How does an antibody grip a surface where acidic and basic side chains lie among aromatic rings and strand backbone? Burying a charge costs it its water, so a binder must cover the nonpolar patches while finding partners for the polar groups it hides. That is the problem posed by this site on transcriptional coactivator p15 (PC4) from Marinitoga, whose sequence here may represent a single domain.

The target sequence is: MKEFDKNTREKVRIFIEEYAGKQLLHIRVFYQDLDGEWKPTKKGISLRLELAEKVLRGALDELKAGV

The starting antibody Fv, with heavy and light variable domains, is: VH: EVKLVESGGGLVQPGGSLSLSCAASGFTFSKYNMTWVRQPPGKALEWLALIRSKSKGETTEYSASVKGRFTISRDNSQSILYLQMNALRAEDSATYYCTRLFEHFGLSAYWGQGTTLTVSS VL: DIQMTQSPASLSVSVGETVTITCRATKNIIYSLAWYQQKQGRSPQLLVYAAELLVDGVPSRFSGSGSGTQFSLRINSLQSEDFGNYYCQHNHNKRITFGGGTKLEIK

The predicted pose of the binder on its target:
């Protein structure tokens, strides 16, 4: 799992979760609740691994174009 | 294939003790948080206990209904989850399920078939 | 502790109808909610996690929605295999809680 600070109560988490022999890449905002637990929010995407590679390469290409 | 198989259920008198076990296969057992959940006949599911993965120190949590009477434990070398149950009462009669949580969402992903405990005098 | 109120407790409906089952939490659980289906004599099976993520192999007629304190499971165009019990679950403050369940029966 990779994790990046977004603000004081939010982090961006990147991880792979397995279920029933299938793997999804999740890029999702997690929120720290009042008890200090990190919980998923609705902000994020969940992609099959083959699509995730294409999307991430596209994102890197957009960044290299100097947006 | 992820597989969870509970065993050790049976008939016990009130005040008695019983140990349940759950044999896990098809995944790296030590990596995952595990729980016990029970269901009395015709009633709702009730969470009982949680034990964390090896990397999280195998710390435990209990529901108020069983704290002090039940003990969750794990053997990572044999891939077995345990529930030691003491001071059993009639209201502990239920089917007991072992569950594996998601690694990152903290929700029950996989369930065993269950083992049944009956506490009667 | 967080209480989960699941409603309705039971429904009697016909094949082909659309139903909505709700769970209400006493505190904000954000998106930390799962839905399970339990058929007679079987263990629960996961349908939805993180409130809206449908597990692979679950028919698209199932959908989860909601956030914060109020959540729904919608089943479009019910099939005969959809009858059974439905439970919501959340994880909060190192504890796990299930809703009281909804029995979905054929009319």
């Amino acid at each position: 799992m990779k994790e990046f600070d977004k603000n004081t109560r939010e982090k961006v988490r990147i991880f792979i979760e397995e279920y029933a022999g299938k793997q999804l890449l999740h890029i999702r905002v997690f929120y720290q609740d009042l008890d200090g637990e990190w919980k998923p929010t609705k902000k994020g995407i969940s992609l099959r691994l083959e699509l995730a590679e294409k999307v991430l390469r596209g994102a890197l290409d957009e960044l290299k174009a100097g947006v | 294939e992820v597989k969870l198989v509970e065993s050790g259920g049976g008939l016990v008198q009130p005040g008695g003790s019983l140990s349940l076990s759950c044999a896990a296969s098809g995944f790296t057992f030590s990596k995952y948080n595990m729980t016990w959940v029970r269901q009395p006949p015709g009633k709702a599911l009730e969470w009982l206990a949680l034990i964390r993965s090896k990397s999280k120190g195998e710390t435990t949590e209990y529901s108020a209904s069983v704290k002090g009477r039940f003990t969750i434990s794990r053997d990572n070398s044999q891939s077995i989850l345990y529930l030691q149950m003491n001071a059993l009462r009639a209201e502990d009669s239920a089917t007991y399920y072992c569950t594996r949580l998601f690694e990152h969402f903290g929700l029950s992903a996989y369930w065993g078939q269950g083992t049944t405990l009956t506490v009667s005098s | 502790d967080i209480q989960m109120t699941q409603s309705p407790a039971s429904l009697s409906v016909s094949v082909g109808e659309t139903v909505t089952i709700t769970c209400r939490a006493t505190k904000n659980i954000i998106y930390s909610l799962a839905w399970y289906q339990q058929k007679q004599g079987r263990s629960p099976q996961l349908l939805v996690y993180a409130a809206e993520l449908l597990v692979d192999g679950v028919p698209s007629r199932f959908s989860g929605s909601g956030s914060g304190t109020q959540f729904s499971l919608r089943i479009n165009s019910l099939q005969s295999e959809d009858f059974g019990n439905y439970y919501c679950q959340h994880n909060h403050n190192k504890r796990i809680t299930f809703g009281g369940g909804t029995k979905l029966e054929i009319k």

All structures and binding outcomes here come from computer prediction, with no laboratory measurement behind them. Residues are numbered sequentially along each chain, not by an antibody convention, and each variant is compared with the running best.

What does the charge reversal heavy E103K do? Glu103, in CDR-H3, makes a backbone hydrogen bond to target Glu17 while holding a like charge near it. The predicted effect is neutral, and the starting design remains the running best. Lys103 keeps the backbone bond and removes the repulsion but forms no salt bridge, suggesting that the main chain does the work here.

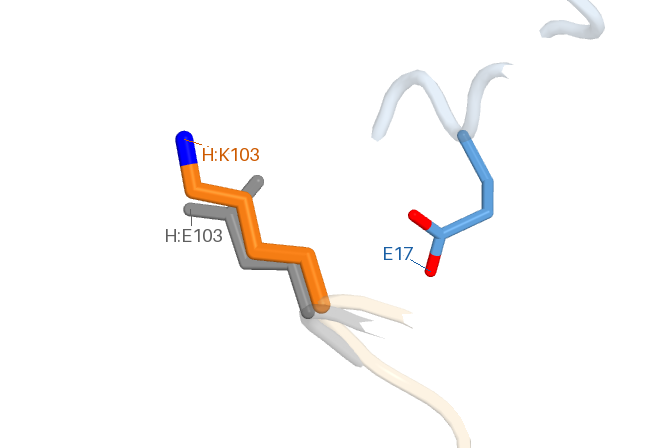
Heavy E103K beside target Glu17, with the old side chain gray, the new one orange and target residues blue. In every panel, a dashed line is a polar contact in that particular model; the discussion ignores those that don't recur across predictions.

How does heavy F105V+A109P fare? In CDR-H3, Phe105 rests against target Phe15, Glu17, His26 and Pro40, and Ala109 touches target Tyr19. The predicted effect is negative, so both edits are dropped. Pro109 still meets Tyr19, but Val105 reaches only Pro40. Valine may be too short to cover this patch, though proline's backbone constraint could share the blame.

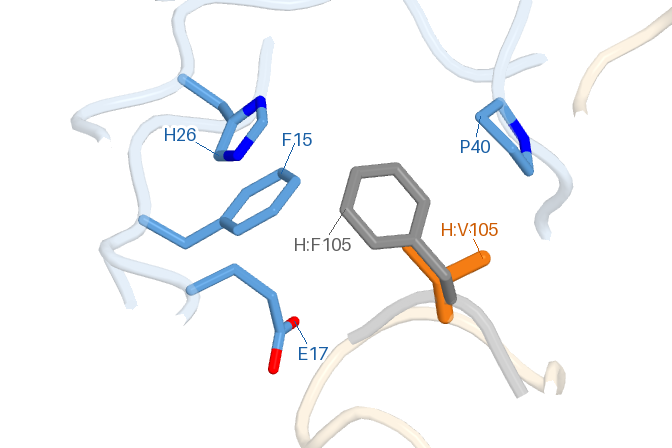
Heavy F105V with target Phe15, Glu17, His26 and Pro40.

What happens when light Y31D puts an acid in CDR-L1? The binder's Tyr31 lies against target Pro40, Thr41 and Lys42. The predicted effect is negligible, and the edit is not kept. Asp31 gives up Pro40, stays against the other two and hydrogen-bonds to the Lys42 backbone, perhaps an even trade of packing for a polar contact.

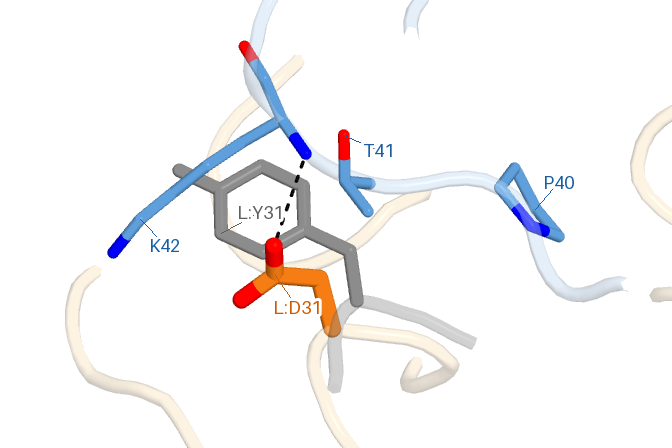
Light Y31D with target Pro40, Thr41 and Lys42.

And light H92R, in CDR-L3? His92 hydrogen-bonds to target Asp35 and Lys39. Here the predicted effect is negative, and histidine stays. Arg92 loses both bonds and merely lies against target Asp33, while light Asn93 loses its backbone bond to target Glu37. Nearby acids might seem to invite arginine, but its long side chain apparently fits them poorly.

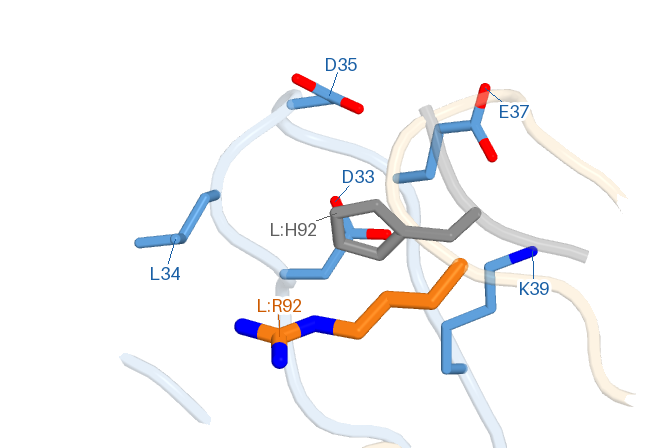
Light H92R with target Asp33, Leu34, Asp35, Glu37 and Lys39.

What follows from light D56S? Asp56, in CDR-L2, touches target Lys22 and forms a salt bridge with it. The predicted effect is neutral, leaving the running best unchanged. Ser56 hydrogen-bonds to the same lysine, so an uncharged polar partner seems sufficient.

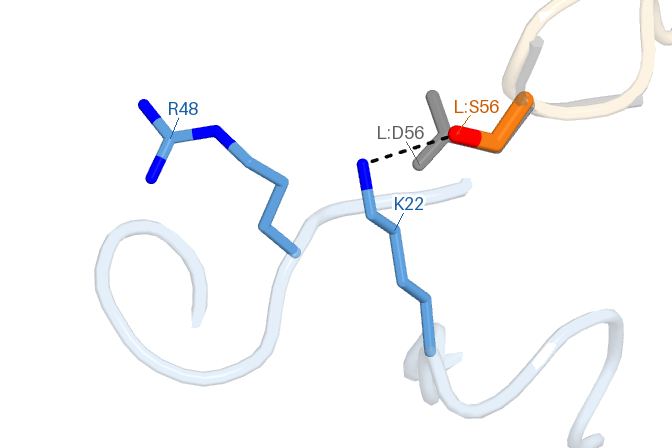
Light D56S with target Lys22 and Arg48.

What difference does the added hydroxyl of heavy F102Y make? Phe102, in CDR-H3, sits against target Glu17 and Tyr19. The predicted effect proves negative, and the variant is set aside. Tyr102 keeps both contacts, and farther away light His92 loses its bond to target Lys39. The local contacts do not explain the result, although a hydroxyl without a partner could carry a cost.

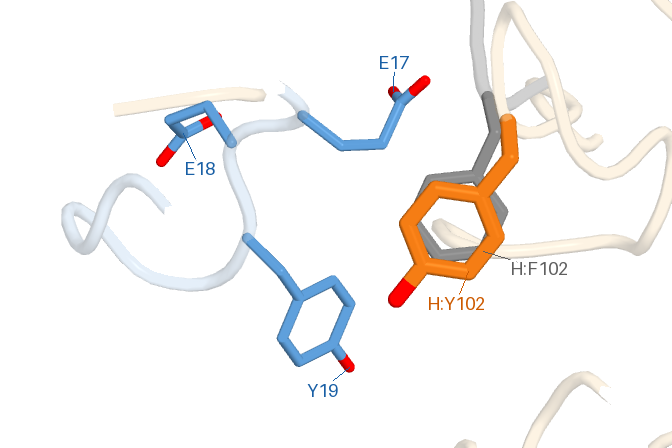
Heavy F102Y with target Glu17, Glu18 and Tyr19.

What about a smaller ring, with heavy F102H replacing that same phenylalanine against target Glu17 and Tyr19? This predicted effect is also negative, so Phe102 stays. His102 holds Glu17 but loses Tyr19, and a new backbone bond from heavy Phe105 to Glu17 does not compensate. Both replacements add polarity, which suggests that this spot prefers a nonpolar ring.

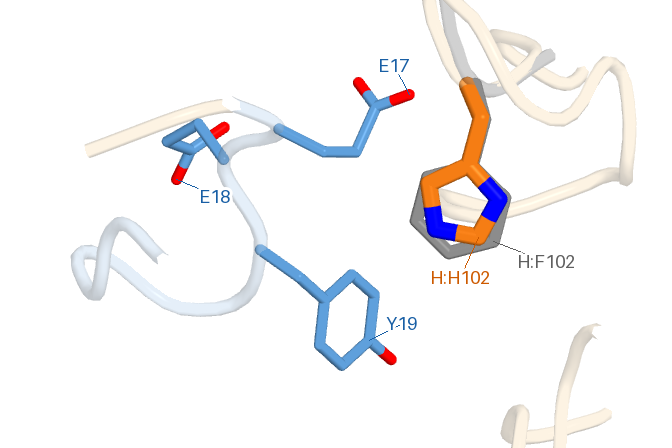
Heavy F102H with target Glu17, Glu18 and Tyr19.

What comes of removing a side chain with light N93G? Asn93, in CDR-L3, touches target Asp35 and makes a backbone hydrogen bond to target Glu37. The predicted effect is positive, and this variant becomes the running best. Gly93 instead bonds through its backbone to target Asp33 and Lys39. CDR-L1 changes too, with light Tyr31 and Ser32 both engaging target Tyr31, while light Glu52 gains a salt bridge to target Lys42. Glycine's flexibility probably lets the light chain settle differently, although light His92 loses its bond to Lys39 and light Tyr31 leaves Lys42.

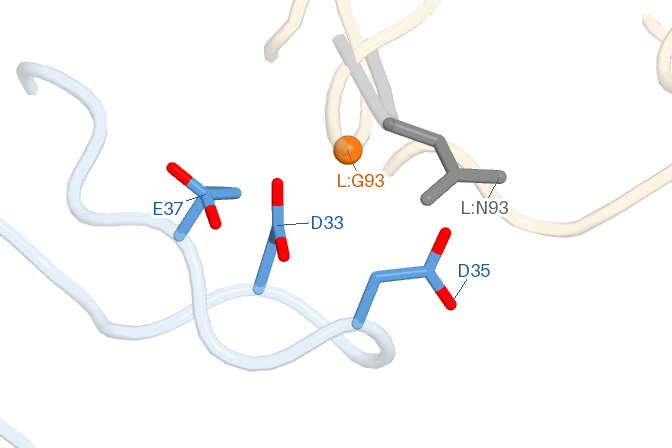
Light N93G with target Asp33, Asp35 and Glu37.

How does the design respond to light Y31F+Y49V? Light Tyr31 now rests on target Tyr31 and Thr41, while framework Tyr49 only grazes target His26, Arg28, Pro40 and Ser46. The pair has a negative predicted effect and is discarded. Phe31 lies against Thr41 and Lys42, and Val49 makes no lasting target contact. The larger Tyr49 may help support the neighboring loops, but the two edits cannot be judged separately.

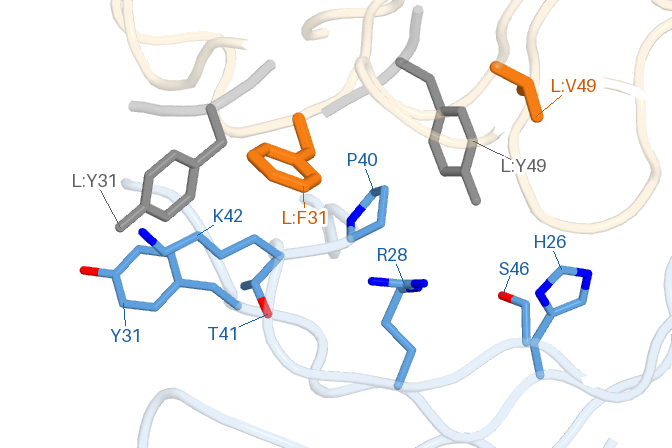
Light Y31F+Y49V with target His26, Arg28, Tyr31, Pro40, Thr41, Lys42 and Ser46.

Where does heavy H104L lead? His104, in CDR-H3, contacts target Met1 and Phe15 and hydrogen-bonds to target Glu17 through both backbone and side chain. The predicted effect is negative, and histidine is retained. Leu104 touches target Phe15 and Phe30, but Met1 and the bonds to Glu17 are lost, as is heavy Phe105's packing against Glu17. A branched aliphatic side chain seems to seat this loop less well than a flat ring.

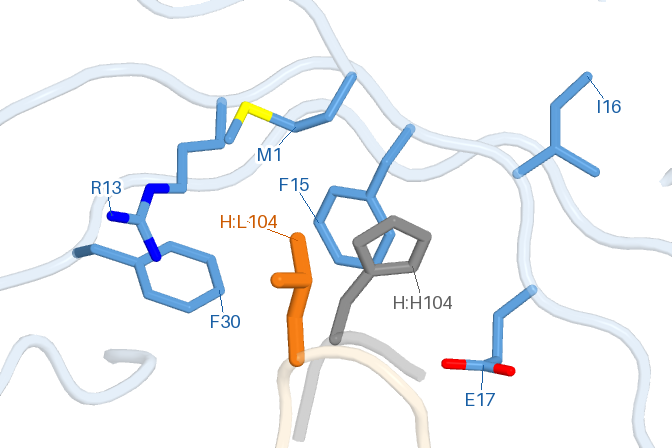
Heavy H104L with target Met1, Arg13, Phe15, Ile16, Glu17 and Phe30.

What does the added bulk of light S32W bring? Ser32, in CDR-L1, hydrogen-bonds to target Tyr31. The predicted effect is strongly negative, so serine stays. Trp32 spreads over target Tyr31, Asp33 and Lys39 and bonds to the backbone of target Pro40, but the serine's bond disappears and light Tyr31 loses its contact with target Tyr31. The indole probably crowds its neighbors, so touching more of the target need not mean fitting it better.

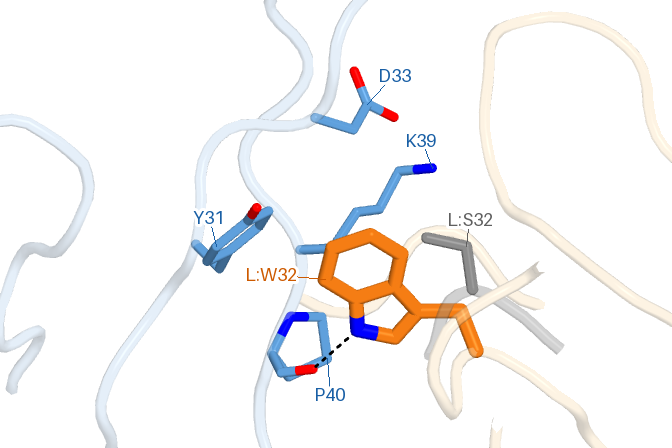
Light S32W with target Tyr31, Asp33, Lys39 and Pro40.

How does light Y31E compare with the tyrosine that rests on target Tyr31 and Thr41? The predicted effect is neutral, and the running best stands. Glu31 lies against target Thr41 and Lys42 and bonds to the lysine's backbone, without a salt bridge. Elsewhere, heavy Arg52 gains a salt bridge to target Glu37 while heavy Arg100 loses one to target Glu18. The gains and losses appear to cancel.

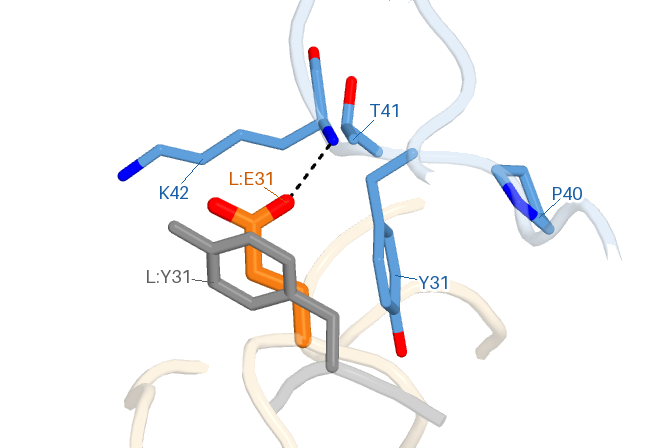
Light Y31E with target Tyr31, Pro40, Thr41 and Lys42.

What results from exchanging two CDR-H3 residues with heavy F105L+L107F? Phe105 covers target Phe15, Glu17, His26 and Pro40, whereas Leu107 has no persistent target contact. The predicted effect is positive, and both edits enter the running best. Leu105 keeps Phe15, Glu17 and Pro40 and adds a backbone bond to Glu17, although heavy His104 loses its side-chain bond there. Phe107 also stays clear of the target. Leucine may cover the patch where valine fell short, and Phe107 may brace the loop from within, but neither edit can be credited alone.

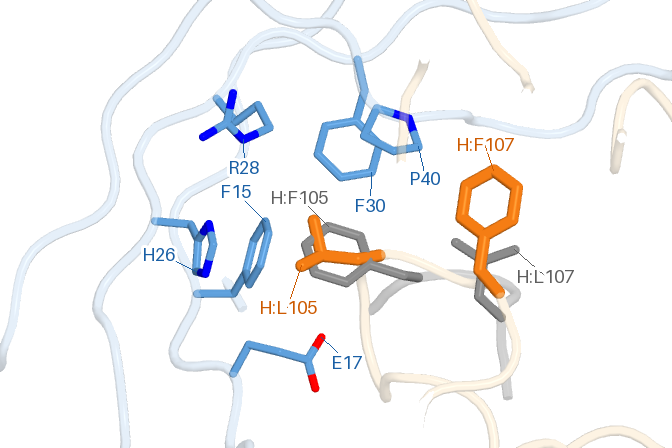
Heavy F105L+L107F with target Phe15, Glu17, His26, Arg28, Phe30 and Pro40.

What does heavy E103K do in this altered loop? Glu103 still makes its backbone bond to target Glu17, with the two acids close together. Once more the predicted effect is neutral, and glutamate remains. Lys103 preserves that bond, and heavy Arg52 gains a salt bridge to target Glu37. Two backgrounds now suggest that the sign of the charge at 103 matters little.

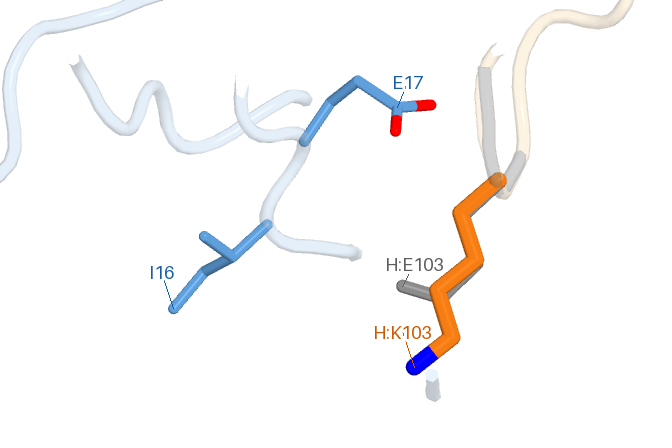
Heavy E103K with target Ile16 and Glu17.

And what does light Y31D do in the present background, where the tyrosine touches target Tyr31 and Thr41? This time the predicted effect is positive, and the edit joins the running best. Asp31 lies against target Thr41 and Lys42, bonds to the lysine's backbone and forms a salt bridge with its side chain. Light Gly66 also bonds to Lys42, heavy Leu105 reaches target His26, and heavy Arg52 pairs with target Glu37. Neither earlier acid at position 31 made the bridge to Lys42, so the intervening edits may have positioned the loop to use it.

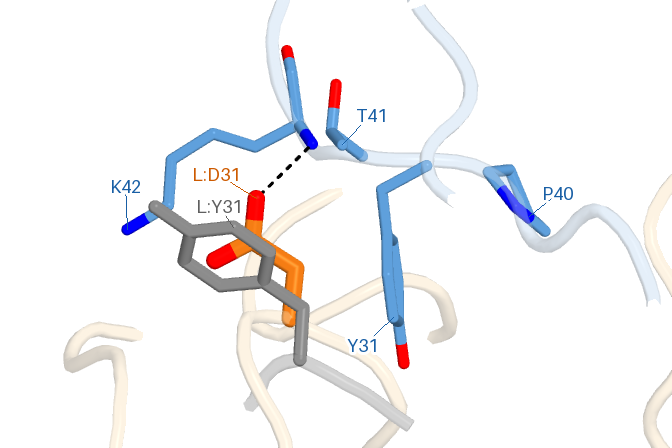
Light Y31D with target Tyr31, Pro40, Thr41 and Lys42.

What changes with heavy H104Y? His104 contacts target Met1 and Phe15 and keeps a backbone bond to target Glu17. The predicted effect is negligible, so the edit is not adopted. Tyr104 reproduces all of these contacts. Set beside the leucine variant, this suggests that a flat ring matters more than histidine itself.

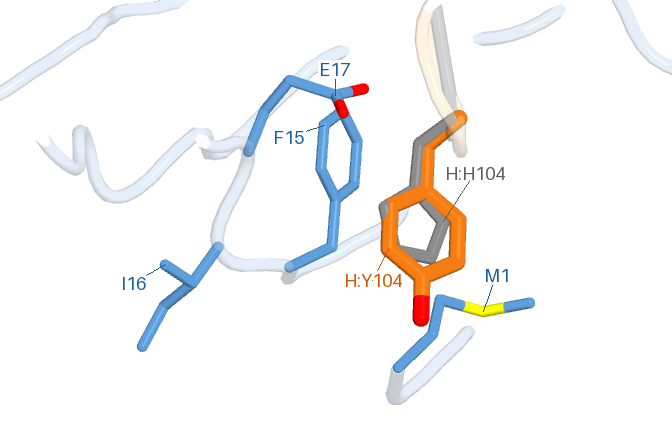
Heavy H104Y with target Met1, Phe15, Ile16 and Glu17.

What happens with light H92D? His92 now hydrogen-bonds to target Tyr31 and nestles against it and target Asp33 and Leu34. The predicted effect is negative by a wide margin, and the variant is rejected. Asp92 loses these contacts and puts its charge near target Asp35, while light Ser32 loses its bond to target Tyr31. Repulsion probably contributes, but arginine also fared poorly, so histidine's shape and hydrogen bonding likely matter as well.

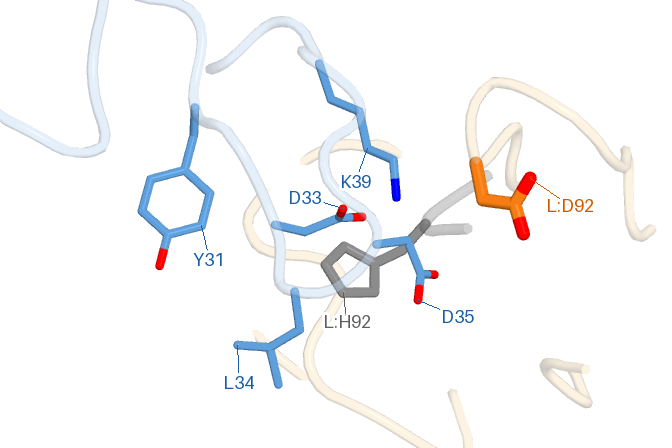
Light H92D with target Tyr31, Asp33, Leu34, Asp35 and Lys39.

The overall best design carries heavy F105L+L107F and light Y31D+N93G. Its predicted binding is far better than that of the starting design, and its interface is modelled with confidence.

Its sequence is: VH: EVKLVESGGGLVQPGGSLSLSCAASGFTFSKYNMTWVRQPPGKALEWLALIRSKSKGETTEYSASVKGRFTISRDNSQSILYLQMNALRAEDSATYYCTRLFEHLGFSAYWGQGTTLTVSS VL: DIQMTQSPASLSVSVGETVTITCRATKNIIDSLAWYQQKQGRSPQLLVYAAELLVDGVPSRFSGSGSGTQFSLRINSLQSEDFGNYYCQHNHGKRITFGGGTKLEIK

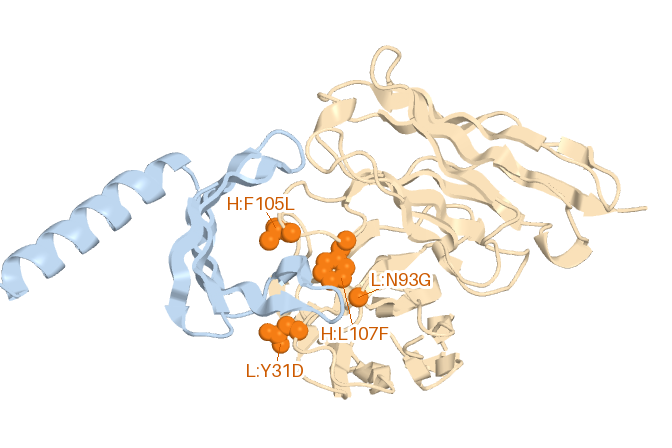
The final complex, with the target pale blue, the binder pale orange and side chains that differ from the start as orange spheres.

So what does this target want from a binder? Along the target strand bearing Phe15, Glu17 and Tyr19, the predictions favor a CDR-H3 that combines packing with backbone hydrogen bonds to Glu17. That means a nonpolar phenylalanine at heavy 102, a ring such as histidine or tyrosine at heavy 104, and a hydrophobic side chain at heavy 105 long enough to span target Phe15 and Pro40, best seen as leucine together with Phe107. Heavy 103 accepts either charge, and light 56 can meet target Lys22 with aspartate or serine.

Around target Tyr31 to Lys42, the predictions favor a small serine at light 32 and histidine at light 92, both bonding to target Tyr31, with glycine at light 93 bringing its backbone to target Asp33. They favor aspartate at light 31 once it can pair with target Lys42. They disfavor bulk at light 32, arginine or especially aspartate at light 92, more polar rings at heavy 102 and leucine at heavy 104. Valine at heavy 105 or light 49 also calls for caution, though each was tried only alongside another edit.